Client: What is the target, and where does the binder sit?

Consultant: It is a transport-associated OB type 1 domain-containing protein from an unclassified Helicobacter. The site combines hydrophobic side chains and exposed backbone on its strands with nearby loops and charged residues.

Client: Here is the target: MNKIPCIIKKILYDEGIAFVRLEFREHFLSAMLLEGNHQLKEGSRAQAIFKETEVMVCDKEYFKISARNRFVSKVLRIEMGQAIARIIFEFEGLEIASLISLEACKELGIEKNKVFQWFVKSSEVMLEYD

And the starting 67-residue minibinder: SRGERRVQEMLRLLKRPLRKGLAYHTAFAVHKIRQALDYYGLPETPEIKEAFGRADVFVAEWFAEHQ

Predicted structure:
């Protein structure tokens, strides 16, 4: 499970859905949540939480995709199995993990110290408050 | 527990889109509740299973009628 400490910056509401903009250092993240949580307030602290299996990777070049959480990071290490690979990125002093197929890892040429984009859809992001 | 309280709060929120007949919002709410259950390591209780069953039936009927 990946965690990023954030501040809630903006909330847009749509029929019981909250689209939340979050800030971490110089970066922005987004989450799609159920509204009505009394702790969901602009200016409050929250942890953005998302699964390693929901983190995708592409090359560092720009792609047009709908994912709102997309970042460029250096690969710190790769933990390879026979069929899967766990890619660990350095992100503003955090480690962000992506769990992908070994085939995808090889096809993309993912290696330690190389730079790639990683991304996660807003719908796969949860908030933990405090 | 904190996770149990959070899931119960979310379960109450599921009732509104169901009552208003909002199929996409209902399906999304079920998705978010399942994410919370997995995150907190919580089981689907009989109450949760019943609520998901109602939501799933409604969503399926809505799509059959509107597709």
């Amino acid at each position: 499970m990946n965690k990023i400490p954030c501040i809630i910056k903006k909330i847009l509401y749509d029929e019981g859905i909250a689209f939340v903009r979050l800030e971490f250092r110089e970066h922005f993240l987004s989450a799609m949540l159920l509204e009505g949580n009394h702790q969901l307030k602009e200016g409050s602290r929250a942890q953005a939480i998302f699964k390693e299996t929901e983190v995708m990777v592409c090359d560092k070049e720009y792609f047009k995709i709908s994912a709102r959480n997309r970042f460029v990071s250096k690969v710190l290490r790769i933990e390879m199995g026979q069929a899967i690979a766990r890619i660990i990125f350095e992100f503003e002093g955090l480690e962000i993990a992506s769990l992908i197929s070994l085939e995808a890892c090889k096809e993309l040429g993912i290696e330690k110290n190389k730079v790639f984009q990683w991304f996660v859809k807003s719908s796969e992001v949860m908030l933990e408050y405090d | 527990s904190r996770g149990e309280r959070r899931v119960q709060e979310m379960l109450r929120l599921l009732k509104r889109p169901l009552r208003k007949g909002l199929a996409y919002h209902t399906a999304f709410a079920v998705h978010k509740i399942r994410q919370a259950l997995d995150y907190y390591g919580l089981p689907e209780t009989p109450e949760i299973k019943e609520a998901f069953g109602r939501a799933d039936v409604f969503v399926a009927e809505w799509f059959a009628e509107h597709q």

Consultant: All structures and changes in binding here are computed, not measured. Each design is compared with the template, the best design so far.

Client: What comes of serine in place of binder Glu9 and phenylalanine in place of Lys32?

Consultant: The design ranks about the same, so neither is kept. On the second helix, Lys32 hydrogen-bonds to the backbone of target Met32, Ser123 and Val125. Phenylalanine trades those bonds for broader packing, which may compensate. Ser9, on the first helix, touches target Gly36.

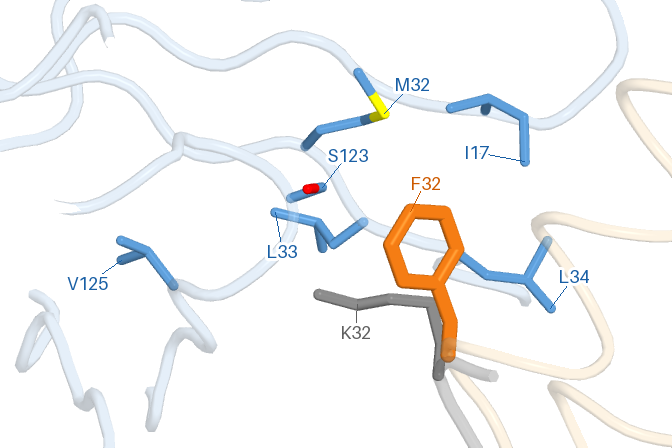
Phenylalanine in place of Lys32 near target Met32 and Ser123, with the old side chain gray, the new orange and target residues blue. Throughout, dashed lines are the polar contacts of just the one model drawn; some don't hold up in repeat predictions, and the text doesn't count them.

Client: And lysine in place of Leu22, with tyrosine in place of His25?

Consultant: Predicted affinity rises, and this becomes the template. In the binder's loop, Lys22 turns a packing contact with target Glu15 into a salt bridge. Tyr25 gives up histidine's backbone hydrogen bonds but lies against target Gly16, Ile17 and Leu34. Either substitution could be responsible.

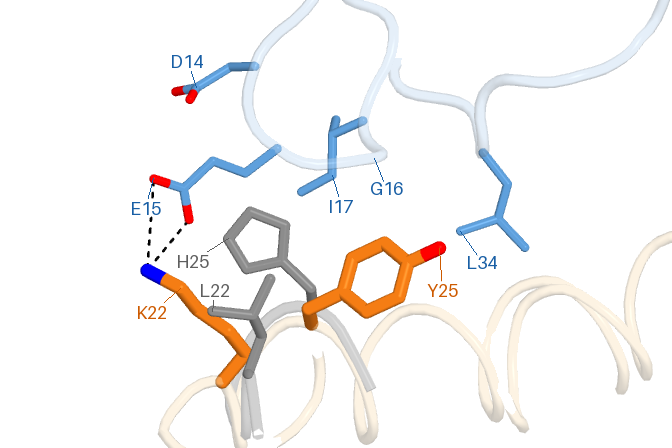
Lysine in place of Leu22 and tyrosine in place of His25, near target Glu15 and Ile17.

Client: What about valine in place of both Leu13 and Lys32?

Consultant: That ranks lower. Val13 only grazes target Leu34, while Val32 touches it but cannot make lysine's hydrogen bonds. Both shorter side chains probably reach too little of the site.

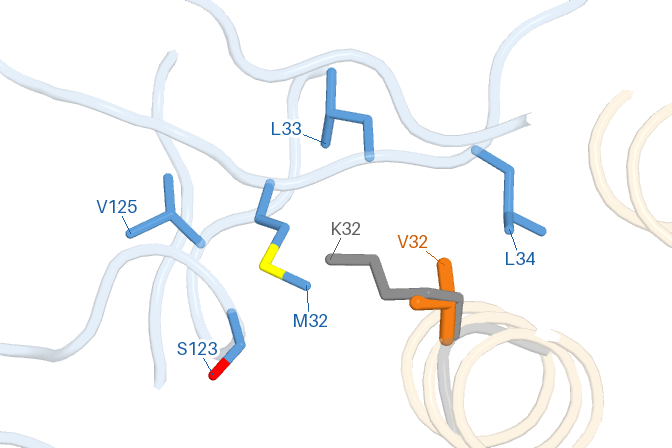
Valine in place of Lys32, near target Leu34 and Ser123.

Client: Leucine in place of Phe28, and lysine in place of Tyr39?

Consultant: Predicted affinity falls sharply. Leu28 loses target Met32. Tyr39 lies against target Met1, Ile49 and Met126 and hydrogen-bonds to Glu128, whereas lysine retains only Met126. A charge may suit that largely hydrophobic patch poorly.

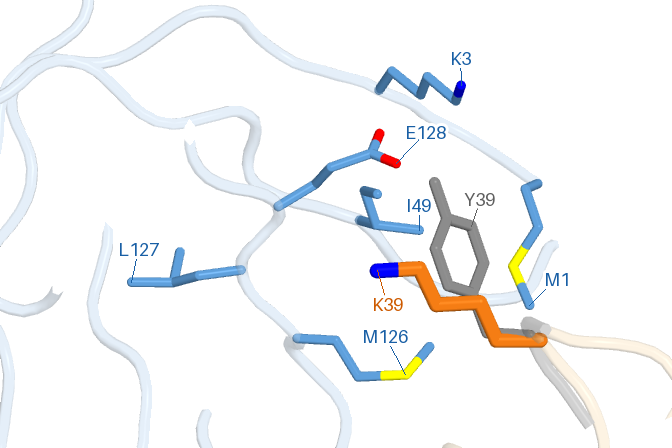
Lysine in place of Tyr39, near target Ile49 and Met126.

Client: Suppose leucine in place of Phe28 comes with phenylalanine in place of Tyr39?

Consultant: The design ranks lower. Leu28 touches only target Ile17. Phe39 loses target Met1 and the bond to Glu128 but still covers Ile49 and Met126. The milder drop suggests that a ring serves better here than lysine.

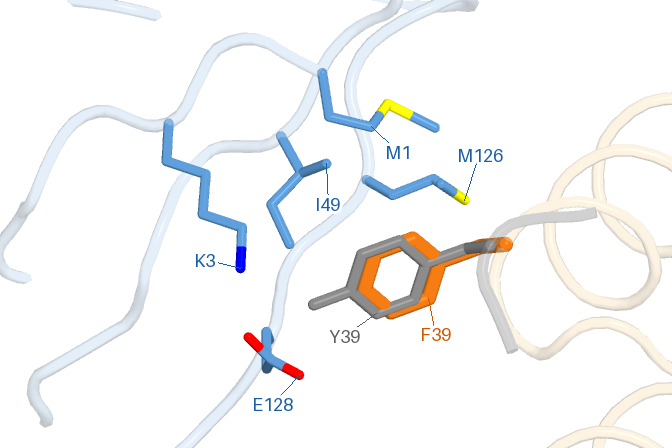
Phenylalanine in place of Tyr39, near target Ile49 and Glu128.

Client: How about tryptophan in place of Tyr25 and methionine in place of Gln35?

Consultant: This ranks higher, and both carry forward. Trp25 hydrogen-bonds to the backbone of target Gly16. Met35 exchanges glutamine's hydrogen bonds for packing along target Glu124, Val125 and Met126. A flexible nonpolar chain plausibly suits that surface, though the two effects cannot be separated.

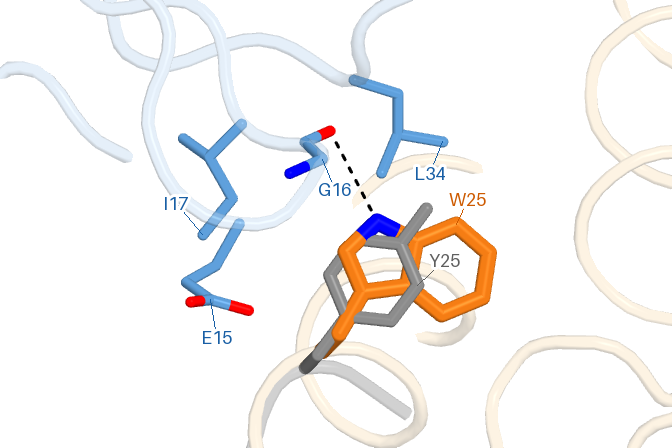
Tryptophan in place of Tyr25, near target Gly16 and Leu34.

Client: Phenylalanine in place of both Leu13 and Tyr39?

Consultant: Predicted affinity falls. Phe13 reaches target Gly16, Ile17 and Leu34, but binder Trp25 loses its packing there, suggesting competition for space. Without a hydroxyl, Phe39 forfeits hydrogen bonds to target Lys3 and Glu128, and it also packs less widely.

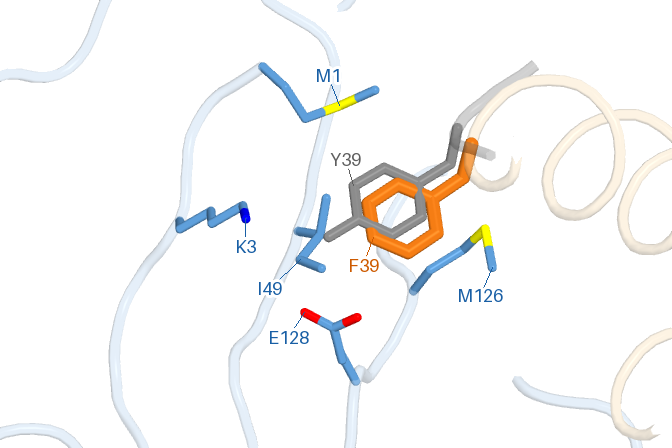
Phenylalanine in place of Tyr39, near target Lys3 and Glu128.

Client: What follows from tyrosine in place of Arg6 and arginine in place of Lys32?

Consultant: The design ranks far lower. Tyr6 preserves the contacts with target Leu127 and Tyr129. Arg32 loses the backbone bond to target Met32 and contact with Leu33, so its broad tip may fit poorly where lysine's compact amine sits.

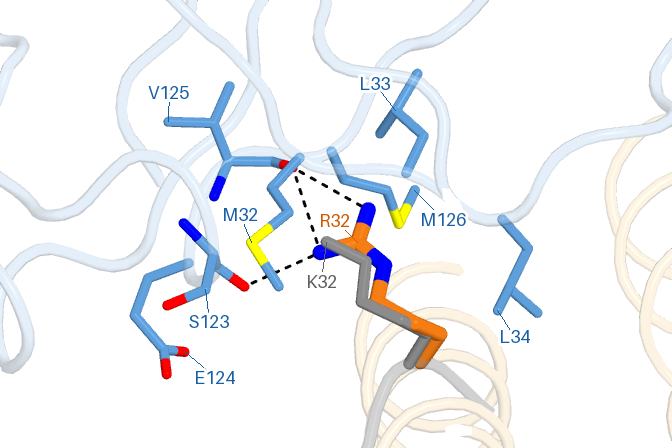
Arginine in place of Lys32, near target Met32, Ser123 and Val125.

Client: Tyrosine in place of Arg19, with leucine in place of Phe28?

Consultant: It ranks lower. Binder position 19 has no stable target contact either way, which points toward Leu28. Leucine keeps target Ile17, Met32 and Leu34 but loses Ser123, and probably fills the space less fully than a ring.

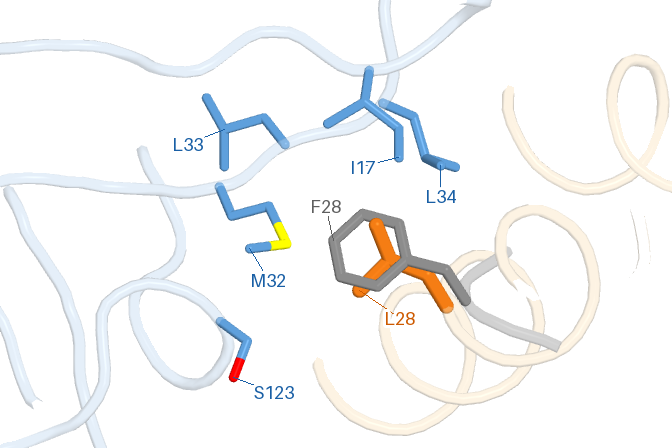
Leucine in place of Phe28, near target Ile17 and Met32.

Client: And aspartate in place of Glu9, with alanine in place of Lys32?

Consultant: Predicted affinity falls. Asp9 loses only a marginal contact with target Asn37. Ala32 still touches target Leu34 but gives up all of lysine's backbone bonds, the likelier cost.

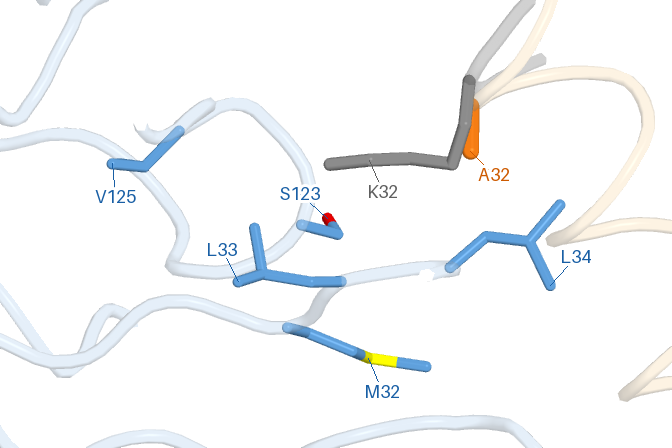
Alanine in place of Lys32, near target Met32 and Leu34.

Client: Glutamate in place of Arg2 and threonine in place of Arg19?

Consultant: The ranking is essentially unchanged, and the template stays. Glu2 loses a backbone bond to target Tyr129, apparently a dispensable one, while Thr19 remains off the interface.

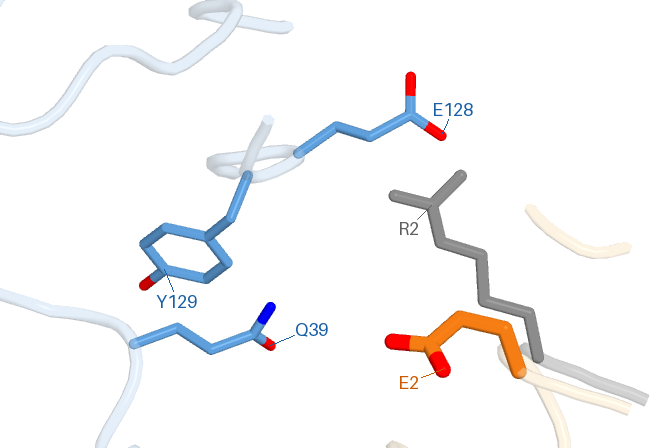
Glutamate in place of Arg2, near target Gln39 and Tyr129.

Client: What about tyrosine in place of both Glu9 and Arg19, plus arginine in place of Lys32?

Consultant: Predicted affinity falls steeply. Tyr9 gains a backbone bond to target Gly36, and Tyr19 finds no lasting partner. Arg32 again misses target Met32 and Leu33. Its presence in two large drops implicates it, although neither design isolates it.

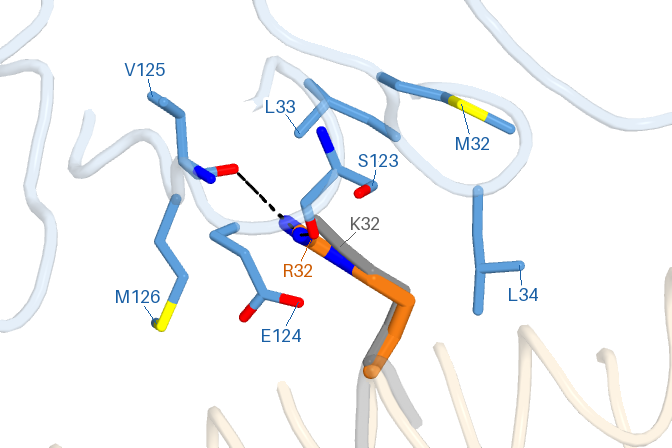
Arginine in place of Lys32, near target Met32 and Leu33.

Client: Tyrosine in place of both Pro17 and Trp25, with glutamate in place of Asp38?

Consultant: This design ranks higher and becomes the template. Where proline has no stable contact, Tyr17 rests against target Glu15 and Leu34 and bonds to the Glu15 backbone. Removing proline may also steady the first helix. Tyr25 hydrogen-bonds to target Asp14, and Glu38 preserves the salt bridge to target Lys51. No single substitution can take the credit.

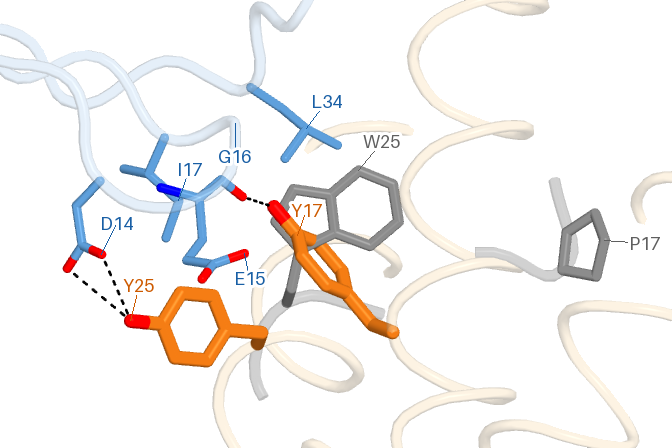
Tyrosine in place of both Pro17 and Trp25, near target Asp14, Glu15 and Leu34.

Client: Leucine in place of Ala29 and glutamate in place of Tyr39?

Consultant: It ranks far lower. No reliable bound arrangement emerges, so contacts cannot explain why. Leucine might crowd target Leu34, which alanine touches, and glutamate would bring a charge to target Ile49 and Met126, close to acidic Glu128.

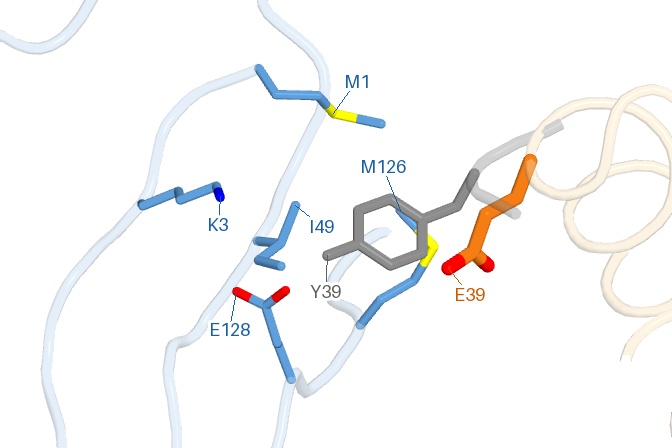
Glutamate in place of Tyr39, near target Met126 and Glu128.

Client: How does valine fare in place of both Lys22 and Ala29?

Consultant: Predicted affinity falls a long way. Val22 loses the salt bridge to target Glu15. Val29 still meets target Leu34, but its branched side chain favors helices less and may be too bulky there. Either could matter.

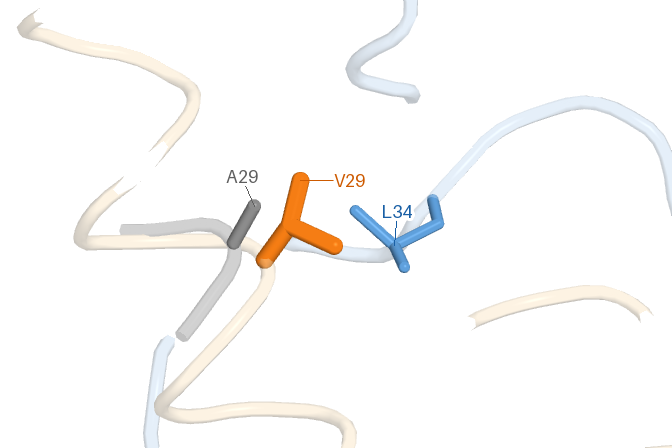
Valine in place of Ala29, beside target Leu34.

Client: Asparagine in place of Leu13, with phenylalanine in place of Tyr17?

Consultant: That ranks lower. Asn13 loses target Gly16 and sets a polar group against Leu34. Phe17 keeps the ring's packing but cannot bond to the backbone of target Glu15. Both changes plausibly contribute.

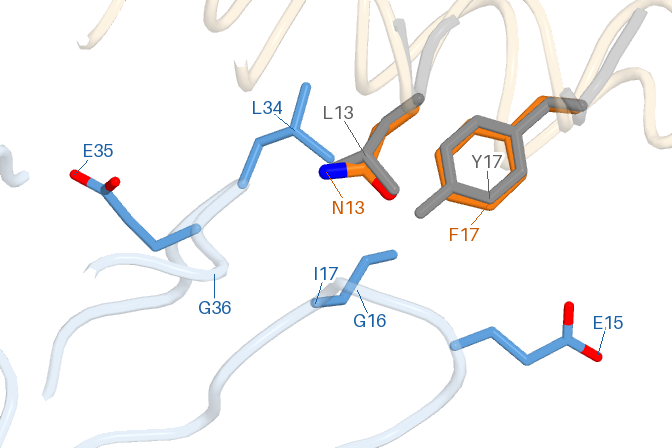
Asparagine in place of Leu13 and phenylalanine in place of Tyr17, near target Glu15 and Leu34.

Client: And aspartate in place of Glu9, with phenylalanine in place of Tyr39?

Consultant: Predicted affinity holds roughly level, so the template stands. Asp9 hydrogen-bonds to target Asn37, and Phe39 touches target Ile49 and Glu128. In this template Tyr39 makes no hydrogen bond to the target, which may explain why its hydroxyl seems expendable.

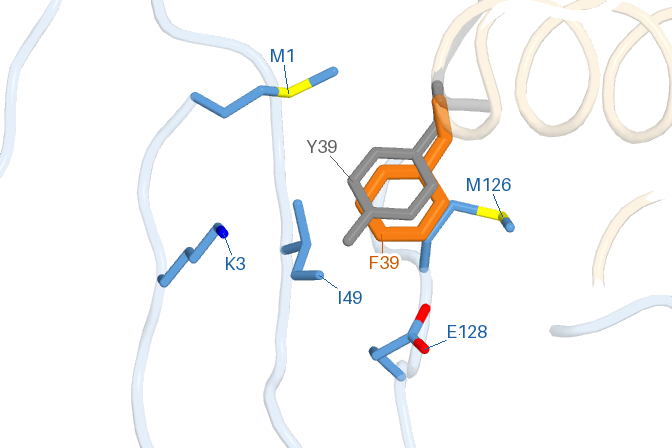
Phenylalanine in place of Tyr39, near target Ile49, Met126 and Glu128.

Client: Which design is best overall?

Consultant: The one carrying Tyr17, Lys22, Tyr25, Met35 and Glu38. It ranks far higher than the start, and its interface is confidently predicted: SRGERRVQEMLRLLKRYLRKGKAYYTAFAVHKIRMALEYYGLPETPEIKEAFGRADVFVAEWFAEHQ

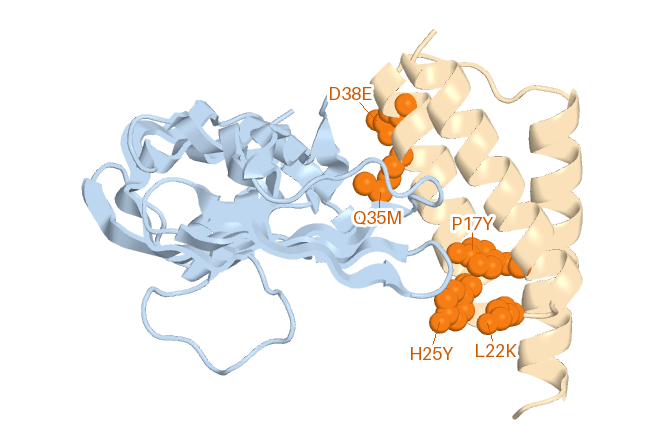
The final complex, with the target pale blue, the binder pale orange and side chains that differ from the start as orange spheres.

Client: So what does this target want from a binder?

Consultant: The substitutions come in groups, so individual preferences are inferences. On the binder's second helix, the predictions favor lysine at 32 to bond with exposed target backbone, phenylalanine at 28 over target Ile17 and Met32, and a small alanine at 29 against target Leu34. Methionine at 35 and an aromatic ring at 39 cover the patch around target Met126.

Around target Asp14, Glu15 and Leu34, they favor leucine at binder position 13, tyrosines at 17 and 25 that both pack and hydrogen-bond, and a positive charge at 22. An acidic residue at 38 pairs with target Lys51, while binder positions 2, 9 and 19 appear more tolerant.

They disfavor arginine or small side chains at 32, though phenylalanine there appears tolerated. They also weigh against leucine at 28, extra bulk at 29 and either charge at 39.